A tryptophan on a helix is the landmark of this site on a bacterial polymerase nucleotidyl transferase domain-containing protein. A leucine and an isoleucine join it in a hydrophobic patch, while a glutamate, a lysine and acidic loop residues make up a charged flank. The binder was a nanobody of 114 residues. All the structures and binding outcomes here were computed, and none was measured.

The target sequence: MTTISPKVEVSRDEIAAFCQRWQITEFALFGSILRDDFRPDSDVDVLVSFAPEAKWSLWDIIKMKEELKTKFSREVDFVEKECLRNPFRRYEILSTKQVIYAAQ

The starting nanobody: QVQLVESGGGLVQAGGSLRLSCAASGSIASAKFIGWYRQAPGKQRELVAAILGDGRISYADSVKGRFTLSRDNAKNTVYLQMNSLKPEDTAVYYCNVRLRREYWGQGTQVTVSS

Numbering runs sequentially along each chain and follows no antibody scheme. At the start, the nanobody's Leu47, Ser58 and Ala60 lay against the target's Trp59. Its Leu52, Arg56 and Ser58 met the target's Leu58, and Leu52 also reached Ile62. On the charged flank, the nanobody's Tyr37 hydrogen-bonded to Glu66, and its Lys32, Arg98 and Glu102 formed salt bridges with Asp43, Glu66 and Lys69, respectively. Each mutant was built on the best design so far, the parent. Replaced residues always belong to the nanobody, and the partners they touch to the target.

The first mutant had glycine in place of Phe33, which grazed Ile62 and Glu66 from CDR1, and serine in place of Glu102, the CDR3 partner of Lys69. It was predicted to bind far more weakly, and no reliable pose emerged. Losing either the ring or the ion pair could have been responsible.

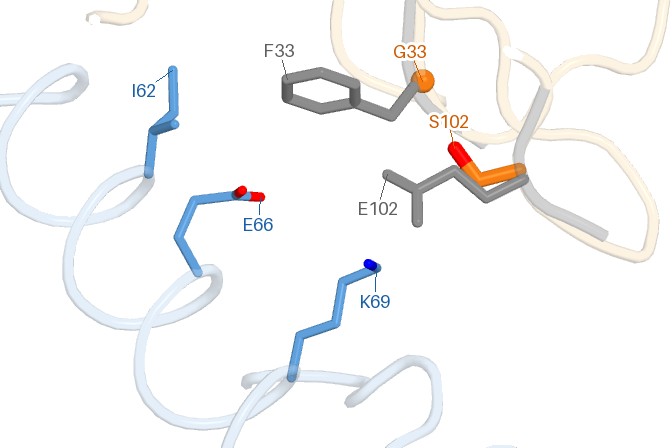
Glycine in place of Phe33 and serine in place of Glu102, laid onto the parent's pose near Ile62, Glu66 and Lys69, with old side chains gray, new ones orange and target residues blue. Only one of the repeated predictions is pictured each time, with dashes for its possible hydrogen bonds; a bond that most other predictions lack is treated as absent in the text.

In CDR2 came lysine in place of Arg56, aspartate in place of Ser58 and tryptophan in place of Tyr59. The arginine had rested on Leu58, the serine on Leu58 and Trp59, and the tyrosine had just brushed Trp59. Together they were expected to reduce affinity sharply, and the complex could not be modelled with confidence. A carboxylate against a hydrophobic patch is costly to desolvate, which makes the aspartate one suspect of the three.

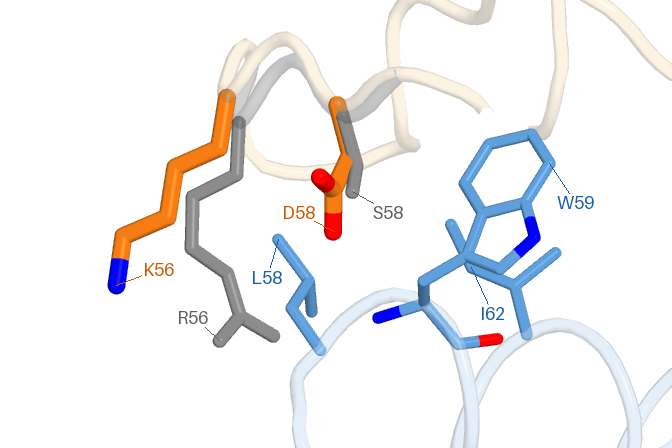
Aspartate in place of Ser58 and lysine in place of Arg56, overlaid on the parent's pose beside the target's Leu58, Trp59 and Ile62.

Tyrosine in place of Phe33, at the edge of Ile62 and Glu66, was paired with arginine in place of Ile57, which only skimmed Leu58. Predicted binding was much worse, with no dependable pose. Both replacements put polar groups where there had been only hydrocarbon, though such faint contacts explain little of so large a loss.

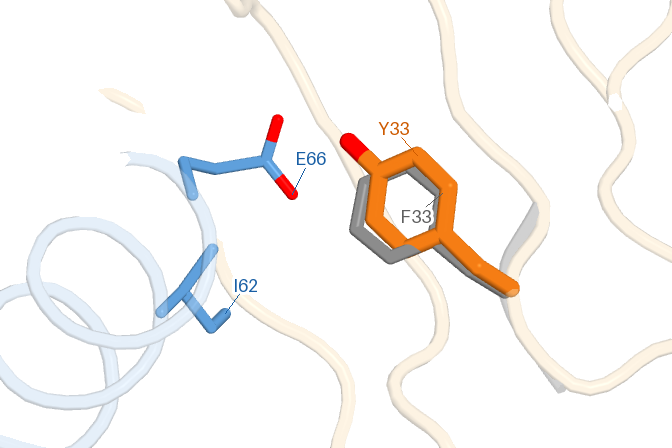
Tyrosine in place of Phe33, set on the parent's pose near Ile62 and Glu66.

Another mutant carried arginine in place of Phe33 and glycine in place of Tyr59, removing two rings that lightly touched the target, one at Ile62 and Glu66 and the other at Trp59. It was predicted to bind far worse and found no convincing placement. An arginine might in principle pair with Glu66, but nothing here supported that, and the glycine may also have loosened the nanobody's own strand.

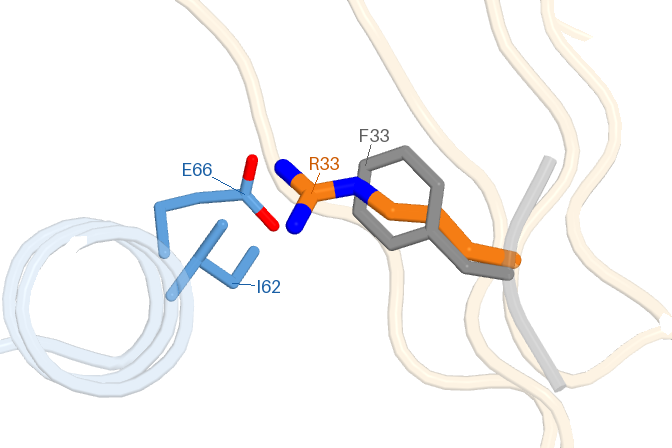
Arginine in place of Phe33, shown on the parent's pose with Ile62 and Glu66.

Arginine in place of Lys32 altered the CDR1 residue that paired with Asp43. This mutant was predicted to bind more tightly and became the parent. The arginine kept the salt bridge and also lay against Glu75. Its longer reach and broad, flat guanidinium group probably suit a spot lined by two acidic loop residues better than a lysine's compact amine.

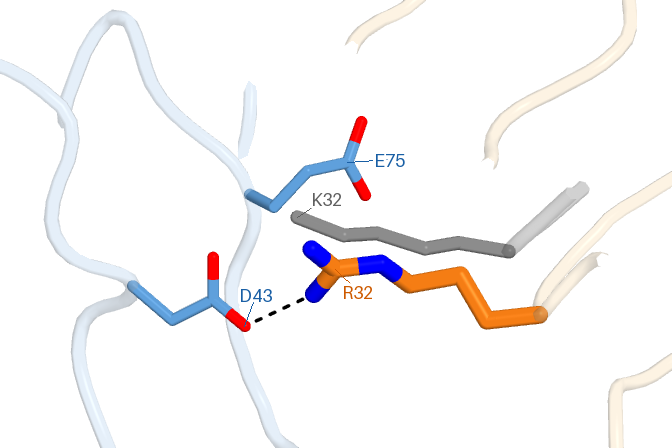
Arginine in place of Lys32, with the target's Asp43 and Glu75.

Next came tyrosine in place of Ser58, tyrosine in place of Arg98 and aspartate in place of Arg100. In this parent the serine met Leu58 and Trp59, Arg98 bridged Glu66 and Glu75 while lying against the like-charged Lys69, and Arg100 paired with Asp41 near Arg39. A large drop in affinity was predicted, and no pose could be trusted. Stripping two positive charges from a mostly acidic surface seems a likely cause, although a ring at position 58 could also have crowded the hydrophobic patch.

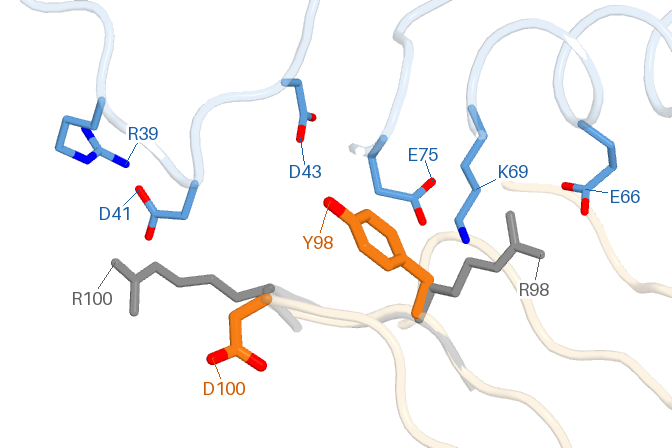
Tyrosine in place of Arg98 and aspartate in place of Arg100, laid onto the parent's pose among Arg39, Asp41, Glu66, Lys69 and Glu75.

One mutant combined threonine in place of Ile57, phenylalanine in place of Tyr59 and asparagine in place of Arg101. The first two positions made glancing contact with Leu58 and Trp59, respectively, and the arginine had no lasting partner. The combination was expected to enhance affinity, and all three replacements were carried forward. The new residues touched the target as little as the old ones, so the contacts did not explain the gain, and no single replacement could be credited.

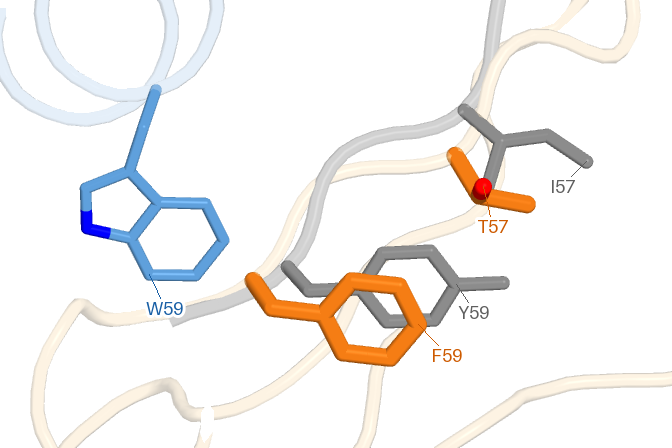
Threonine in place of Ile57 and phenylalanine in place of Tyr59, beside the target's Trp59.

Glycine in place of Leu52 removed the CDR2 side chain that sat on Leu58 and Ile62. The mutant was predicted to bind much more weakly, and it had no credible pose. Since this was the only replacement, the position evidently mattered, most likely because a hydrophobic side chain is needed to cover this part of the helix.

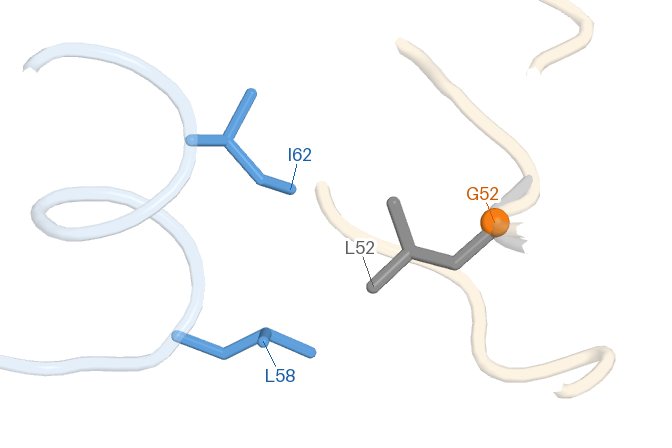
Glycine in place of Leu52, overlaid on the parent's pose with Leu58 and Ile62.

Glycine in place of Ser30 changed a CDR1 residue with no persistent contact. Predicted binding was essentially unchanged, and the parent was kept. The glycine found no partner either, as would suit a position outside the interface.

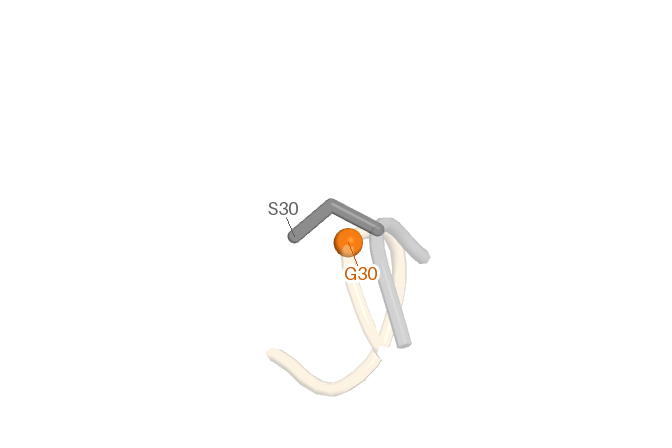
Glycine in place of Ser30, with no target residue near enough to be drawn.

Tryptophan in place of Phe33, which by now grazed only Ile62, came with lysine in place of Arg56, the neighbor of Leu58. The pair was expected to reduce affinity greatly, and the model settled on no reliable arrangement. The indole may have been too large, or the lysine may have covered Leu58 less well than arginine did.

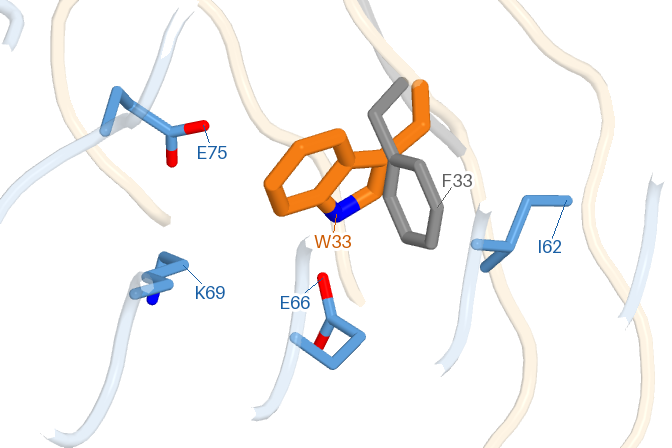
Tryptophan in place of Phe33, set on the parent's pose near Ile62, Glu66, Lys69 and Glu75.

Leucine in place of Ala50 enlarged a CDR2 residue that lay just within reach of Trp59 and Ile62. On its own, it was predicted to make binding far worse, leaving no trustworthy pose. Leucine suits these neighbors chemically, so the problem was probably space. The alanine's slight contact seems to have marked a tight fit with little room to fill.

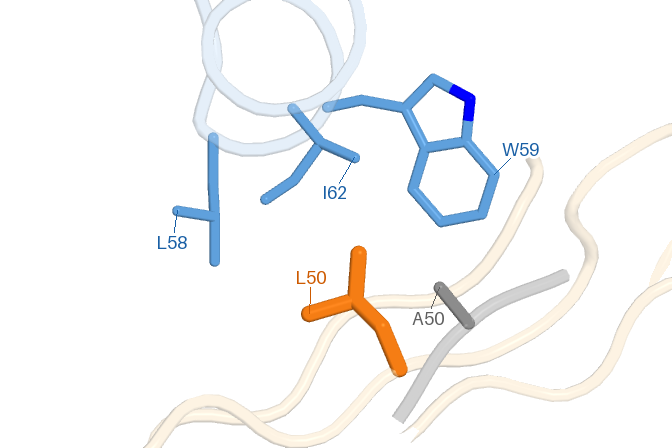
Leucine in place of Ala50, with the target's Leu58, Trp59 and Ile62.

Glutamate in place of Leu52 and tyrosine in place of Arg56 changed two residues resting on Leu58, the first of which also covered Ile62. Much weaker binding was predicted, and the nanobody could not be placed with any certainty. A charge against two aliphatic side chains is a plausible cause, though the tyrosine's share could not be separated.

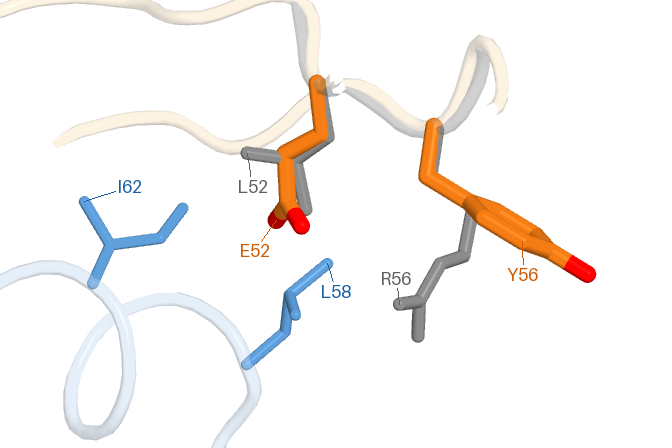
Glutamate in place of Leu52 and tyrosine in place of Arg56, laid onto the parent's pose by Leu58 and Ile62.

Glycine in place of Arg56 then removed that side chain's contact with Leu58, with nothing else altered. This mutant was predicted to bind far worse and gave no dependable pose. The arginine had no salt bridge to the target, so it probably served by laying its long side chain over the leucine, although glycine could also have made CDR2 too flexible.

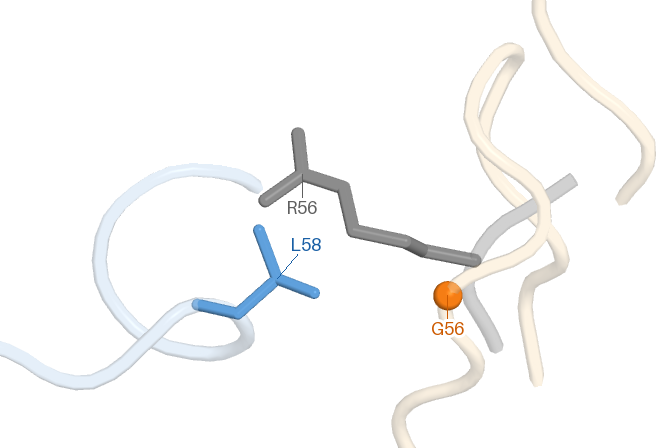
Glycine in place of Arg56, beside the target's Leu58.

Threonine in place of Ala50, near Trp59 and Ile62, was combined with valine in place of Leu52, on Leu58 and Ile62. The mutant was predicted to bind more weakly and was set aside. The threonine kept the alanine's faint contacts, while the valine held Ile62 but no longer reached Leu58. A hydrogen bond that the parent made from its Ser58 to the backbone of the target's Trp59 also disappeared. Extra bulk at position 50 may have nudged the surfaces apart, but this mutant alone could not assign the loss.

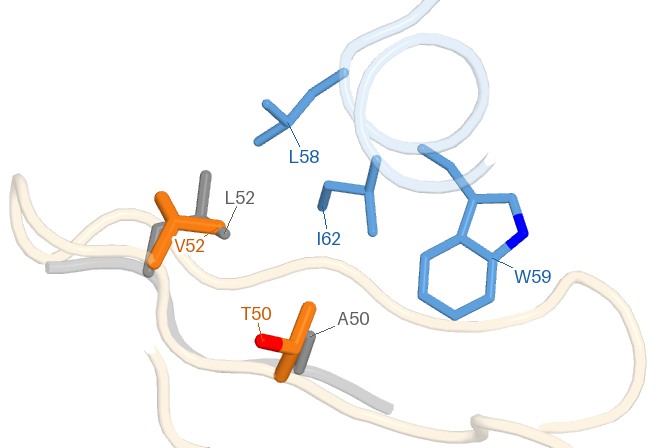
Valine in place of Leu52 and threonine in place of Ala50, with the target's Leu58, Trp59 and Ile62.

Leucine in place of Phe33, lysine in place of Ser58 and tyrosine in place of Phe59 were tried together. The phenylalanines had brushed Ile62 and Trp59, respectively, while the serine lay on Leu58 and Trp59 and made the backbone hydrogen bond. Affinity was expected to fall steeply, and no convincing complex was obtained. A long, charged lysine would fit poorly where a small hydroxyl had tucked against the helix, though the other replacements may have contributed.

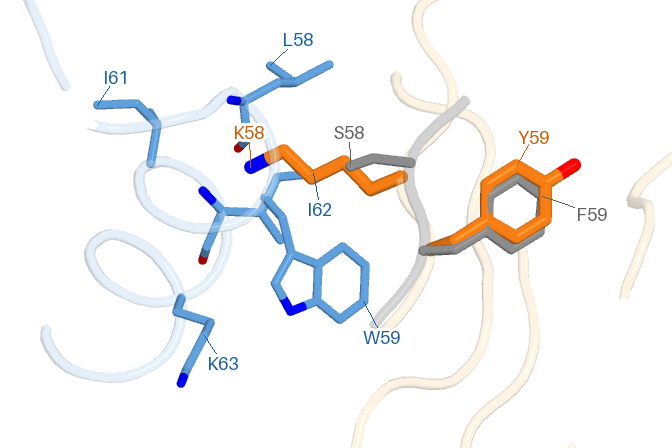
Lysine in place of Ser58 and tyrosine in place of Phe59, overlaid on the parent's pose near the target's Leu58, Trp59, Ile62 and Lys63.

Alanine in place of Phe59 took away a ring that only skimmed the target's Trp59. The mutant was predicted to bind about as well as the parent, which was retained. Alanine made the same marginal contact, suggesting that the ring itself added little to the interface.

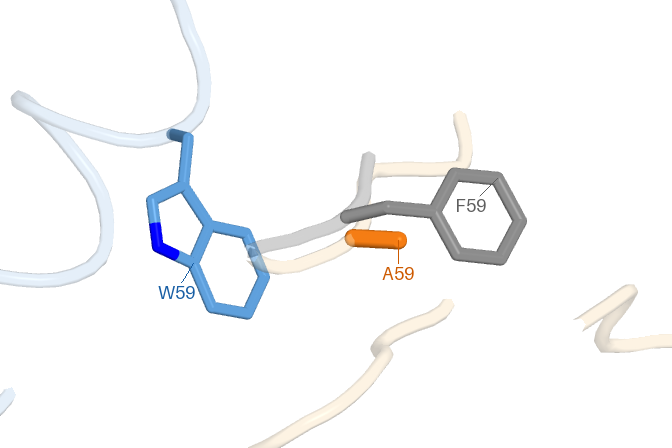
Alanine in place of the nanobody's Phe59, next to the target's Trp59.

Tyrosine in place of Phe33 and tryptophan in place of Phe59 enlarged two rings in light contact with Ile62 and Trp59, respectively. The prediction was for far weaker binding, without a reliable pose. Every mutant altered at position 33 had fared this way, hinting that the phenylalanine helps shape the binding face. It was never replaced alone, however, and tryptophan at position 59 had also appeared in an earlier heavy loss.

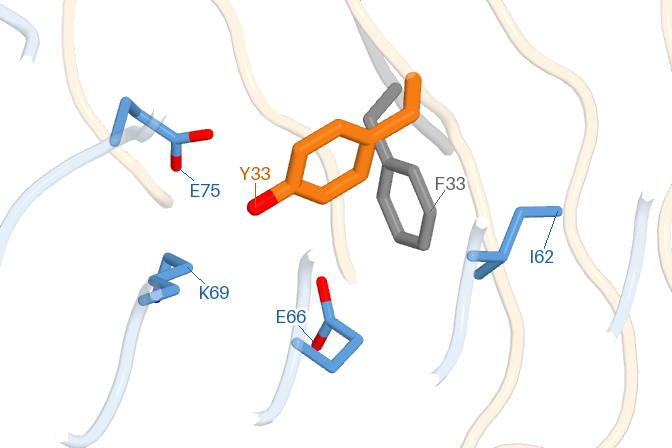
Tyrosine in place of Phe33, shown on the parent's pose with Ile62, Glu66, Lys69 and Glu75.

Glycine in place of Ser30, which had no steady partner, was joined with valine in place of Leu52, which covered Leu58 and Ile62. This mutant was predicted to bind better, and both replacements were kept. The glycine stayed clear of the target, and the valine touched only Ile62. Because the glycine alone had been neutral, the valine was the likelier source of the gain, and the threonine at position 50 the likelier cause of the earlier loss. A compact hydrophobic side chain may seat more comfortably here, though the contacts themselves showed no advantage.

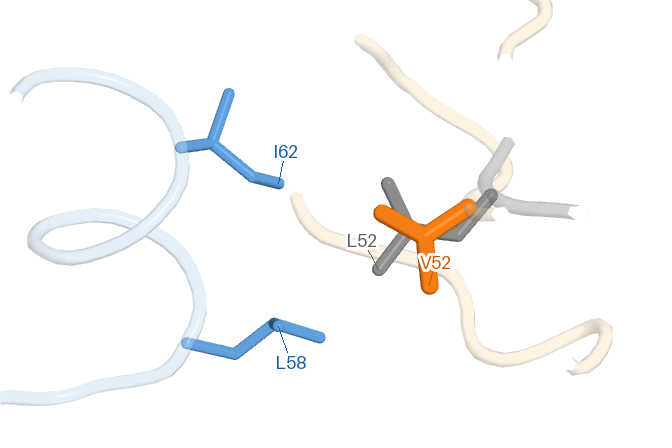
Valine in place of Leu52, with the target's Leu58 and Ile62.

That mutant was the best design of the run, differing from the start by Gly30, Arg32, Val52, Thr57, Phe59 and Asn101. It was predicted to bind far more tightly than the starting nanobody, with a moderately confident interface.

The final sequence: QVQLVESGGGLVQAGGSLRLSCAASGSIAGARFIGWYRQAPGKQRELVAAIVGDGRTSFADSVKGRFTLSRDNAKNTVYLQMNSLKPEDTAVYYCNVRLRNEYWGQGTQVTVSS

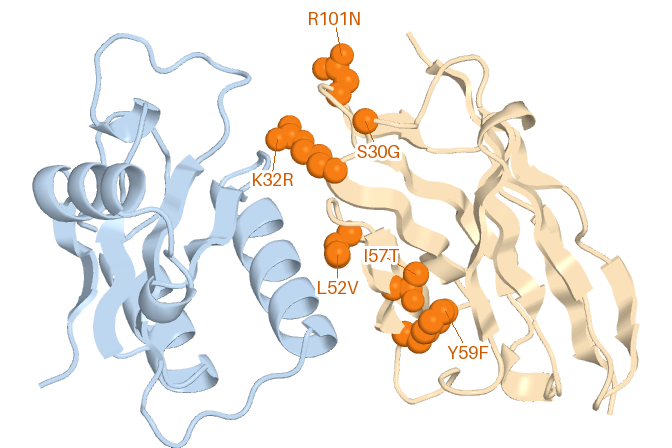
The whole final complex, with the target pale blue, the nanobody pale orange and the side chains that differ from the start as orange spheres.

For this target, the predictions favor a close-fitting cover over Leu58, Trp59 and Ile62. On the nanobody, that means a compact hydrophobic residue at 52, preferably valine, arginine at 56, alanine at 50, and a small serine at 58 that can hydrogen-bond to the target's backbone. Framework Leu47 and Ala60 complete the cover, though neither was varied. On the charged flank, the predictions favor the nanobody's Arg32 against Asp43 and Glu75. They also support keeping its Arg98 for Glu66 and Glu75, Glu102 for Lys69 and Tyr37 for Glu66, although none of these three was tested singly.

The clearest things to avoid in the nanobody are glycine at 52 or 56 and added bulk at 50. Charges at 52 or 58, a ring at 58, fewer positive charges facing the acidic residues, and any replacement of Phe33 also look unfavorable, on evidence from combined replacements only. Glycine at 30 and alanine at 59 were each tolerated, so the predictions leave some freedom there.